User: How does a binder cover a surface where hydrophobic side chains lie among acids, bases and exposed loop backbone? The target is a peptidyl-prolyl cis-trans isomerase from Chishuiella changwenlii.

Target sequence: MGVAELLQKRKKELAEKNAAEGLAFREAFKQNENVIETPSGLLYEIITKGDGVMPVMSDTVLCHYHGTNINNEVFDSSVQRKKPAAFPLENVIKGWAEGVLLMPVGSKYRFVINPELGYKNREISKELGPQSTMIFEIDLLGIL

Starting nanobody: EVQLVESGGGLVQAGGSLRLSCVASGITVSRSMLAWYRQPPGNERDWVATISSIMIDYADSVKGRFTVSRDNAKNTLYLQMNSLEPEDTATYYCWDVNRDIWGQGTLVTVSS

This is the structural model for those sequences.
């Protein structure tokens, strides 16, 4: 078995583990009465509901965000960088775009994003391997 | 618009070194989560390394041999590849993780 075949086997094993653990997490999460499921399977809860305008798909939004895996290990955080980030919604993953479109400016939501709405089989880091479920807290600060 | 342009690929002998560059426009490299991926001939893209303001991480297959770094003045991400092996032969891509934007890739061929 060559090096490429060994790496693919490891990736497949990680993907299966992450998919199973992520599914269990999402099934438990959606039993909470404050959690809303969209038709795509995106799960979210409203932490703070703002009263601003709703973004559209062509917008660039300004956010603070904090992203973890299901074990609360951080893989990316504008909050830890102490600097908000701007994102064209048409260029982000499906779950982010769908989620932010639900948010009036001034809102803070928590999203639980299944792999099909996220990075699927792509690895980002050891904390976010193939078929990972992601947890994002997003604070929508404005539309640019 | 956001653009990522890789360069620095080429033919190198096993045991050699090569530095890849990814020049970014439309984003600030120091505040972005960026990754290197590689696609060996006939295979899927594989993760190589990720860098952000809070972390740097490497795939086990390259740890100790490859180093990712940034030059904020040039808005450029680098991949320093040392102790290259024929198995490192691939097209290498730069990726803006959060915007899901890829560069065009740069080919690295490692001959035995």

Expert: It has to bury the nonpolar patches while giving partners to the polar groups it takes out of water. All structures and binding effects here come from computational modelling of the interface, not from measurement. Numbering is sequential along each chain, with no antibody scheme. Each candidate is made from and compared with the incumbent, the best design so far.

User: What does R99K do in the binder's CDR3?

Expert: Predicted affinity falls. Arginine hydrogen-bonds to the backbone of target A86 and rests against F87 and N91, while the lysine candidate cannot be placed reliably. Charge is conserved, so arginine's reach and flat guanidinium group probably matter.

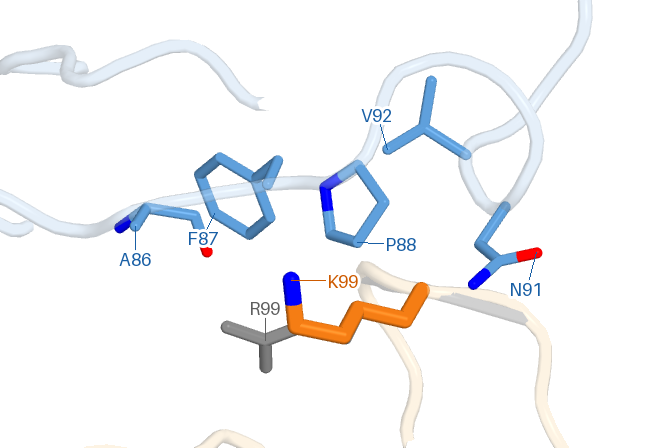
R99K overlaid on the earlier pose near target A86, F87 and N91, with the old side chain gray, the new orange and the target's residues blue. In every panel, a dashed line is a polar contact in that particular model; some don't hold up in repeat predictions, and the text doesn't count them.

User: And T50Y, in CDR2?

Expert: It is predicted to be damaging. Threonine sits against target I124 and hydrogen-bonds to its backbone. No dependable pose emerges with tyrosine, whose ring may be too large for that close approach.

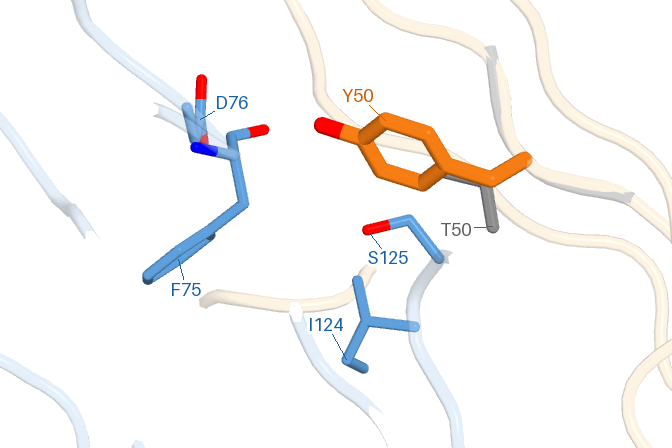
T50Y overlaid on the earlier pose, beside target I124 and S125.

User: What about M33P, in CDR1?

Expert: Predicted affinity drops. Methionine lies across target F75, D76 and I124. Proline's contacts are uncertain, but it plausibly lacks that reach and constrains the binder's backbone.

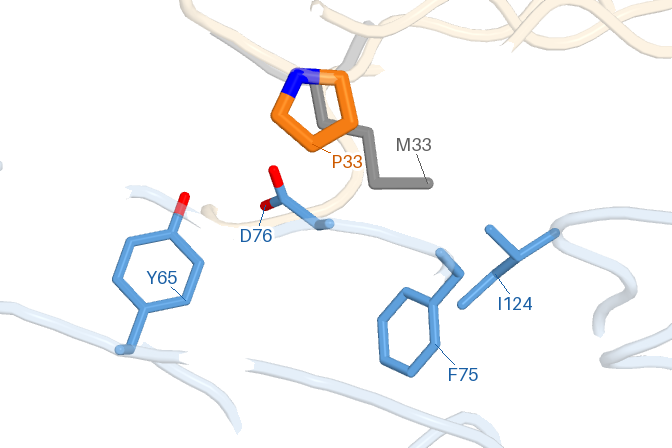
M33P with target F75, D76 and I124.

User: How does D57Y fare in CDR2?

Expert: The prediction is that it is damaging. Aspartate hydrogen-bonds to the backbone of target K126, though close to the like-charged E127. Tyrosine removes the charge but leaves the binding geometry unresolved, perhaps because the spot needs a compact polar group.

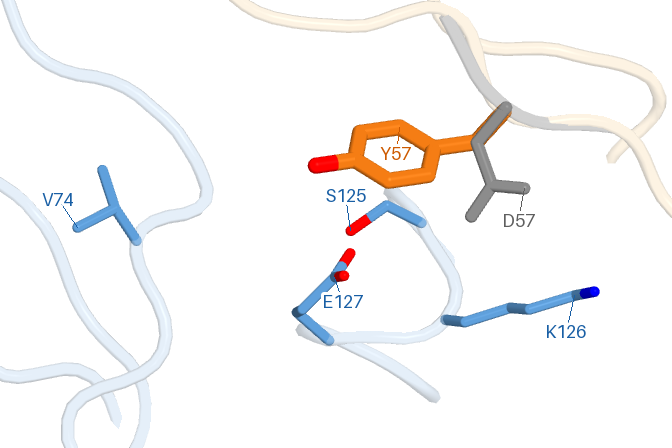
D57Y overlaid on the earlier pose, near target K126 and E127.

User: What happens with D100N in CDR3?

Expert: Predicted affinity falls. Aspartate forms a salt bridge with target R122. The candidate has no trustworthy placement, but asparagine is so similar in size that lost charge is the likely cause.

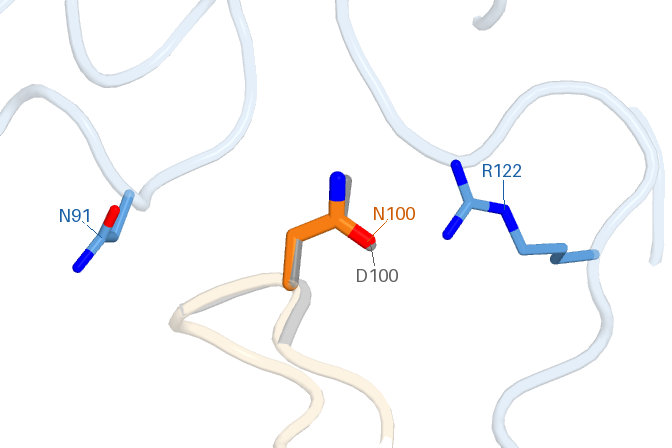
D100N overlaid on the earlier pose, near target N91 and R122.

User: And I54V, in CDR2?

Expert: It is predicted to be advantageous, and this candidate becomes the incumbent. Isoleucine touches target V74 and D76; valine keeps these and adds F75 and Q80. A shorter branched side chain may let the loop settle closer.

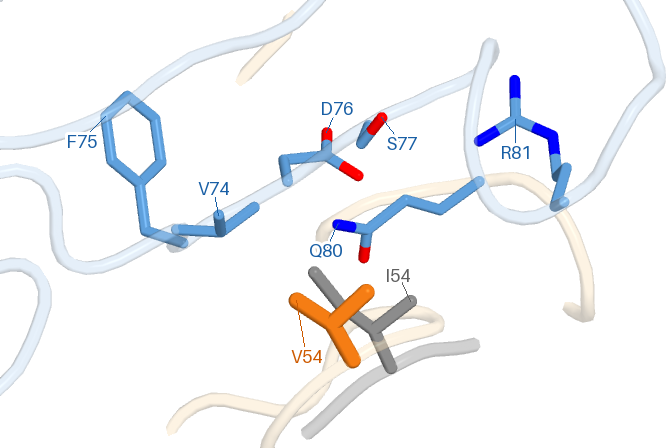
I54V with target V74, F75, D76 and Q80.

User: What if M33P comes with Y58A, in CDR2?

Expert: Predicted affinity falls steeply, and the pose is uncertain. The binder gives up the methionine covering target F75, D76 and I124, plus a tyrosine that only grazes K126. Proline is already suspect, but alanine's share cannot be separated.

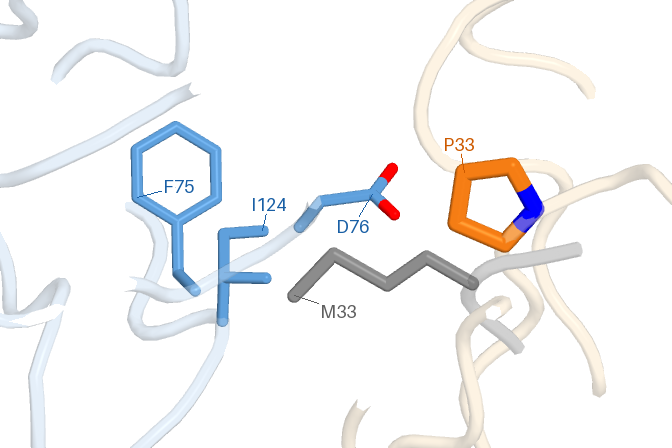
M33P beside target F75, D76 and I124.

User: And R31F with M33P, both in CDR1?

Expert: This pair is predicted to be severely damaging. In the incumbent, binder R31 leans on target R81 and hydrogen-bonds to it through its own backbone, despite the target's positive K83 nearby. The new contacts cannot be established, and removing that repulsion evidently fails to rescue the proline design.

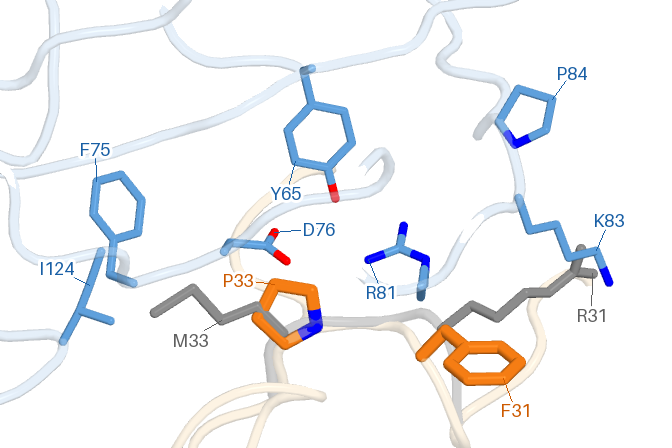
R31F and M33P with target F75, R81, K83 and I124.

User: What does R31E do alone?

Expert: It is predicted to be tolerated, with about the same affinity, and is not kept. Glutamate forms a salt bridge with target K83 and still touches R81, but the backbone hydrogen bond disappears. Gain and loss may cancel.

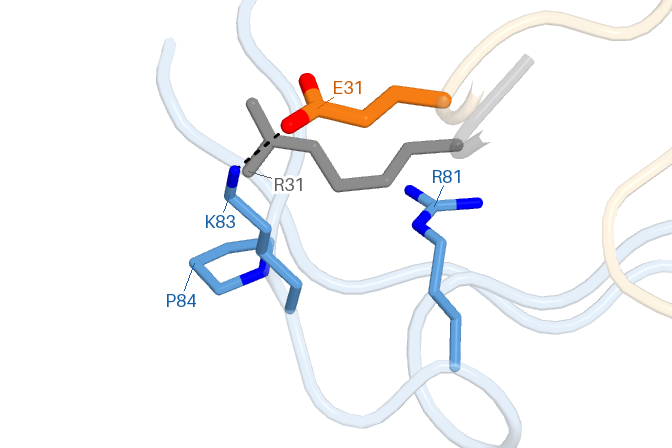
R31E with target R81, K83 and P84.

User: How about V97Y, in CDR3?

Expert: Predicted affinity falls sharply. Valine nestles against target Y119, and its backbone hydrogen-bonds to that residue. Tyrosine yields no reliable arrangement, suggesting too little room for a ring.

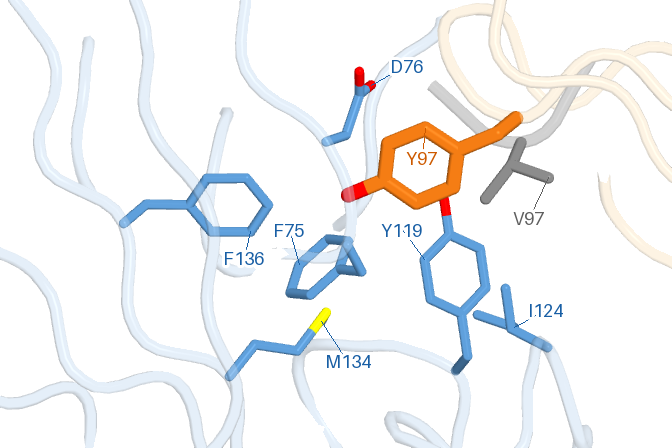
V97Y among target F75, Y119, I124 and F136.

User: And S52M in CDR2, together with V97I?

Expert: They are predicted to be strongly damaging. Binder S52 hydrogen-bonds to the backbone of target F75 and touches D76, while binder V97 meets target Y119. With no credible pose, crowding or loss of the serine hydroxyl are only possibilities, and neither edit can be singled out.

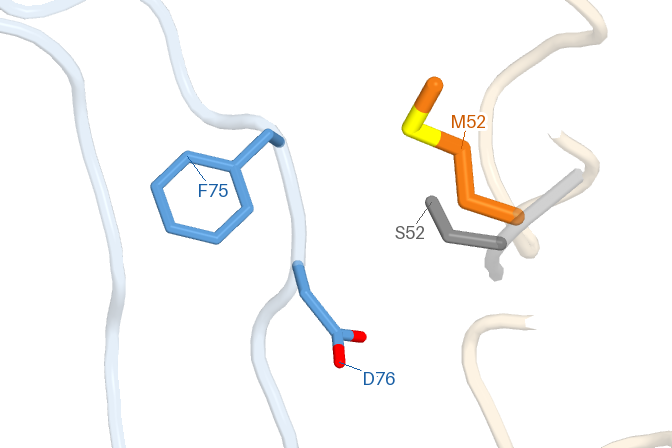
S52M overlaid on the earlier pose, beside target F75 and D76.

User: What comes of M55I, in CDR2?

Expert: Predicted affinity rises, so M55I joins I54V in the incumbent. Both side chains contact target F75. Binder V54 trades target F75 for S77, and binder T50 loses its packing against target I124. These shifts do not clearly explain the gain.

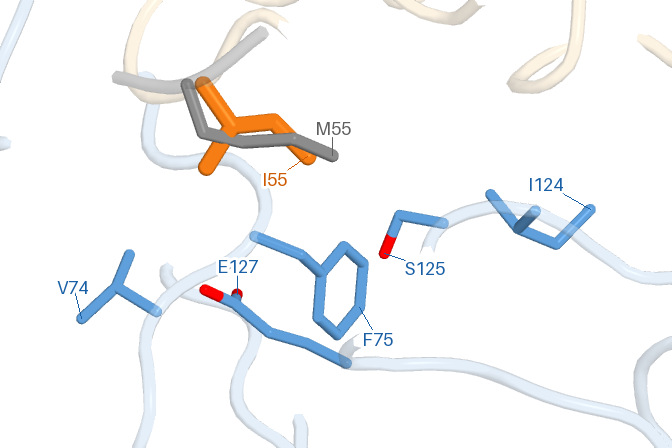
M55I with target V74, F75 and E127.

User: What about M33N with N98T, in CDR3?

Expert: A large fall in predicted affinity follows. Binder M33 covers target F75, D76 and I124, and binder N98 lies against target F87; where their replacements sit is unclear. Asparagine may be a poor substitute for methionine's nonpolar surface, though either edit could be responsible.

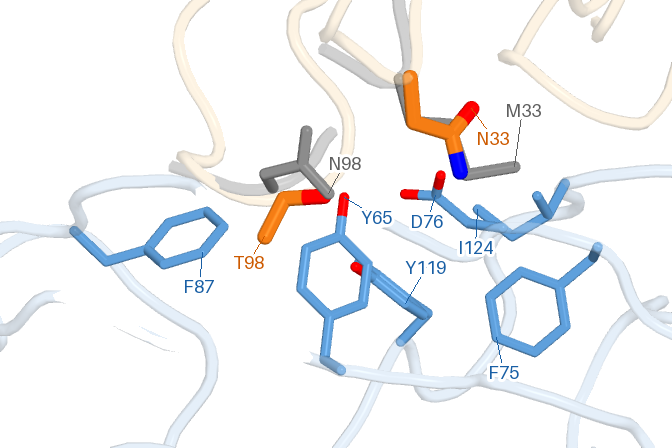
M33N and N98T with target F75, D76, F87 and I124.

User: And S53K, in CDR2?

Expert: It is predicted to be very damaging. Serine touches and hydrogen-bonds to target R81. The lysine candidate has no settled pose, plausibly because it brings a long, positive side chain up to an arginine.

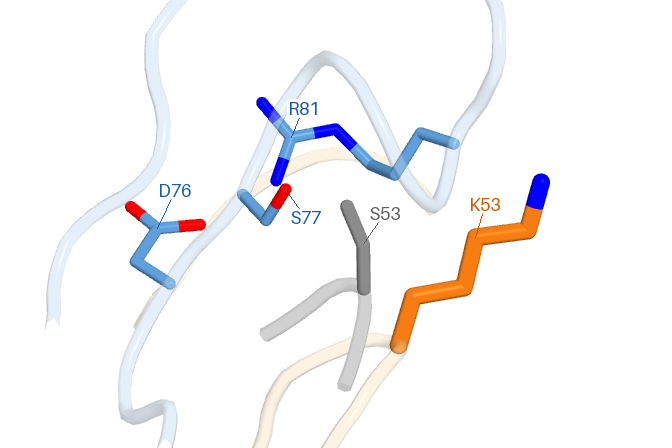
S53K with target D76, S77 and R81.

User: How does I55Y fare?

Expert: Predicted affinity falls a long way. Isoleucine rests on target F75, whereas tyrosine cannot be positioned with confidence. Since methionine also fits here, the ring's width or its hydroxyl may be the trouble.

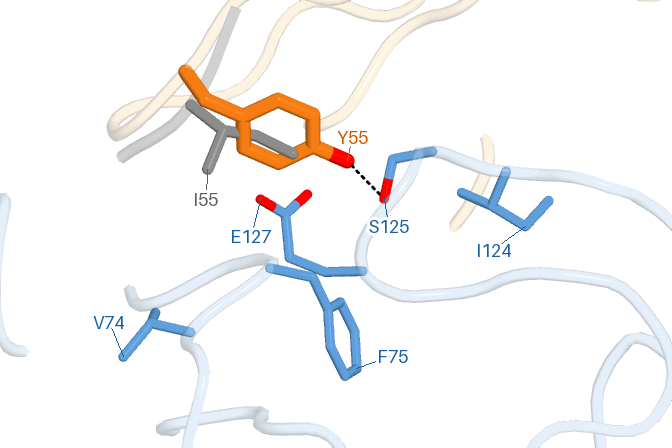
I55Y with target V74, F75 and E127.

User: What does S30G do in CDR1?

Expert: Predicted affinity is essentially unchanged, and the incumbent stays. Serine and glycine both merely brush target R81, so this side chain probably contributes little.

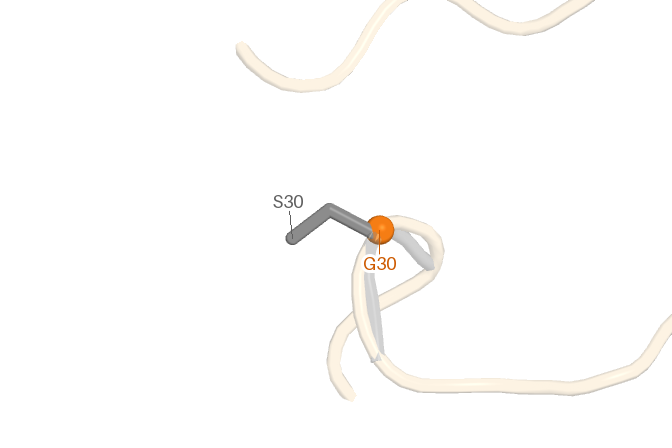
S30G, with no target residue near enough to draw.

User: And N98S with R99Y, in CDR3?

Expert: Together they are predicted to be damaging. Serine keeps the contact with target F87. Tyrosine touches target P88 and N91 but lacks arginine's F87 contact and its hydrogen bond to the A86 backbone. That loss may matter, though the edits are not isolated and packing shifts elsewhere, with binder M33 leaving target I124.

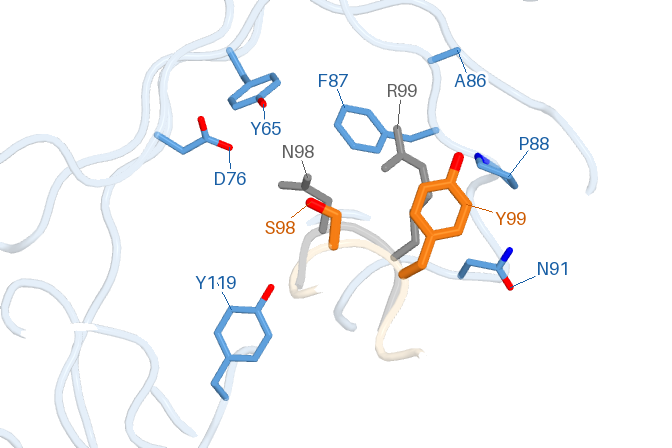
N98S and R99Y with target A86, F87, P88 and N91.

User: What about R31E with D57N?

Expert: Predicted affinity rises greatly, and both edits enter the incumbent. Binder E31 swaps repulsion from target K83 for a salt bridge and keeps the backbone hydrogen bond to R81, although arginine's bond to the P84 backbone goes. Binder N57 retains the bond to target K126's backbone and adds one to E127, as an amide can donate where a carboxylate cannot. Binder I55 also reaches target E127. R31E alone is neutral on an earlier incumbent, hinting at a role for D57N, but the gain belongs to the pair.

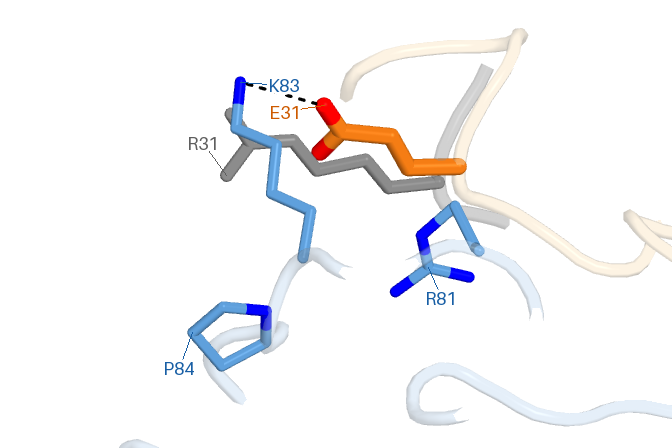
R31E beside target R81, K83 and P84.

User: Which design is best overall?

Expert: The one carrying R31E, I54V, M55I and D57N. Its predicted affinity is far above the starting design's, and its interface is modelled with confidence.

Final sequence: EVQLVESGGGLVQAGGSLRLSCVASGITVSESMLAWYRQPPGNERDWVATISSVIINYADSVKGRFTVSRDNAKNTLYLQMNSLEPEDTATYYCWDVNRDIWGQGTLVTVSS

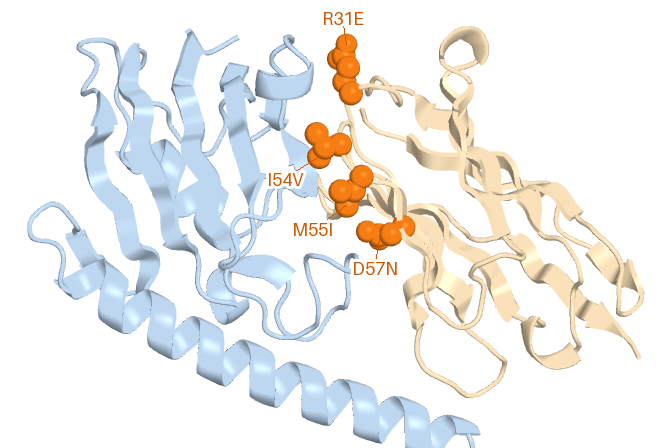
The whole final complex, with the target pale blue, the binder pale orange and side chains that differ from the start as orange spheres.

User: So what does this target want from a binder?

Expert: The predictions favor matched polar partners: binder E31 opposite target K83, together with a neutral amide, N57, beside target K126 and E127. They also favor keeping the acid D100 for target R122, the arginine R99 for the target's A86 backbone, and small hydroxyl residues at binder 50 and 53, and possibly 52.

For packing, they favor compact branched side chains at binder 54 and 55 against target V74 and F75, methionine at 33 over target F75, and valine at 97 against target Y119. Binder Y37, W47, D60 and W95 also engage the target loop from R122 to K126 in the model, although no edit probes them.

They disfavor tyrosine at binder 50, 55, 57 or 97, proline at 33, lysine at 53 or 99, and loss of the charge at 100. Small adjustments of shape and charge are predicted to suit this surface better than added bulk.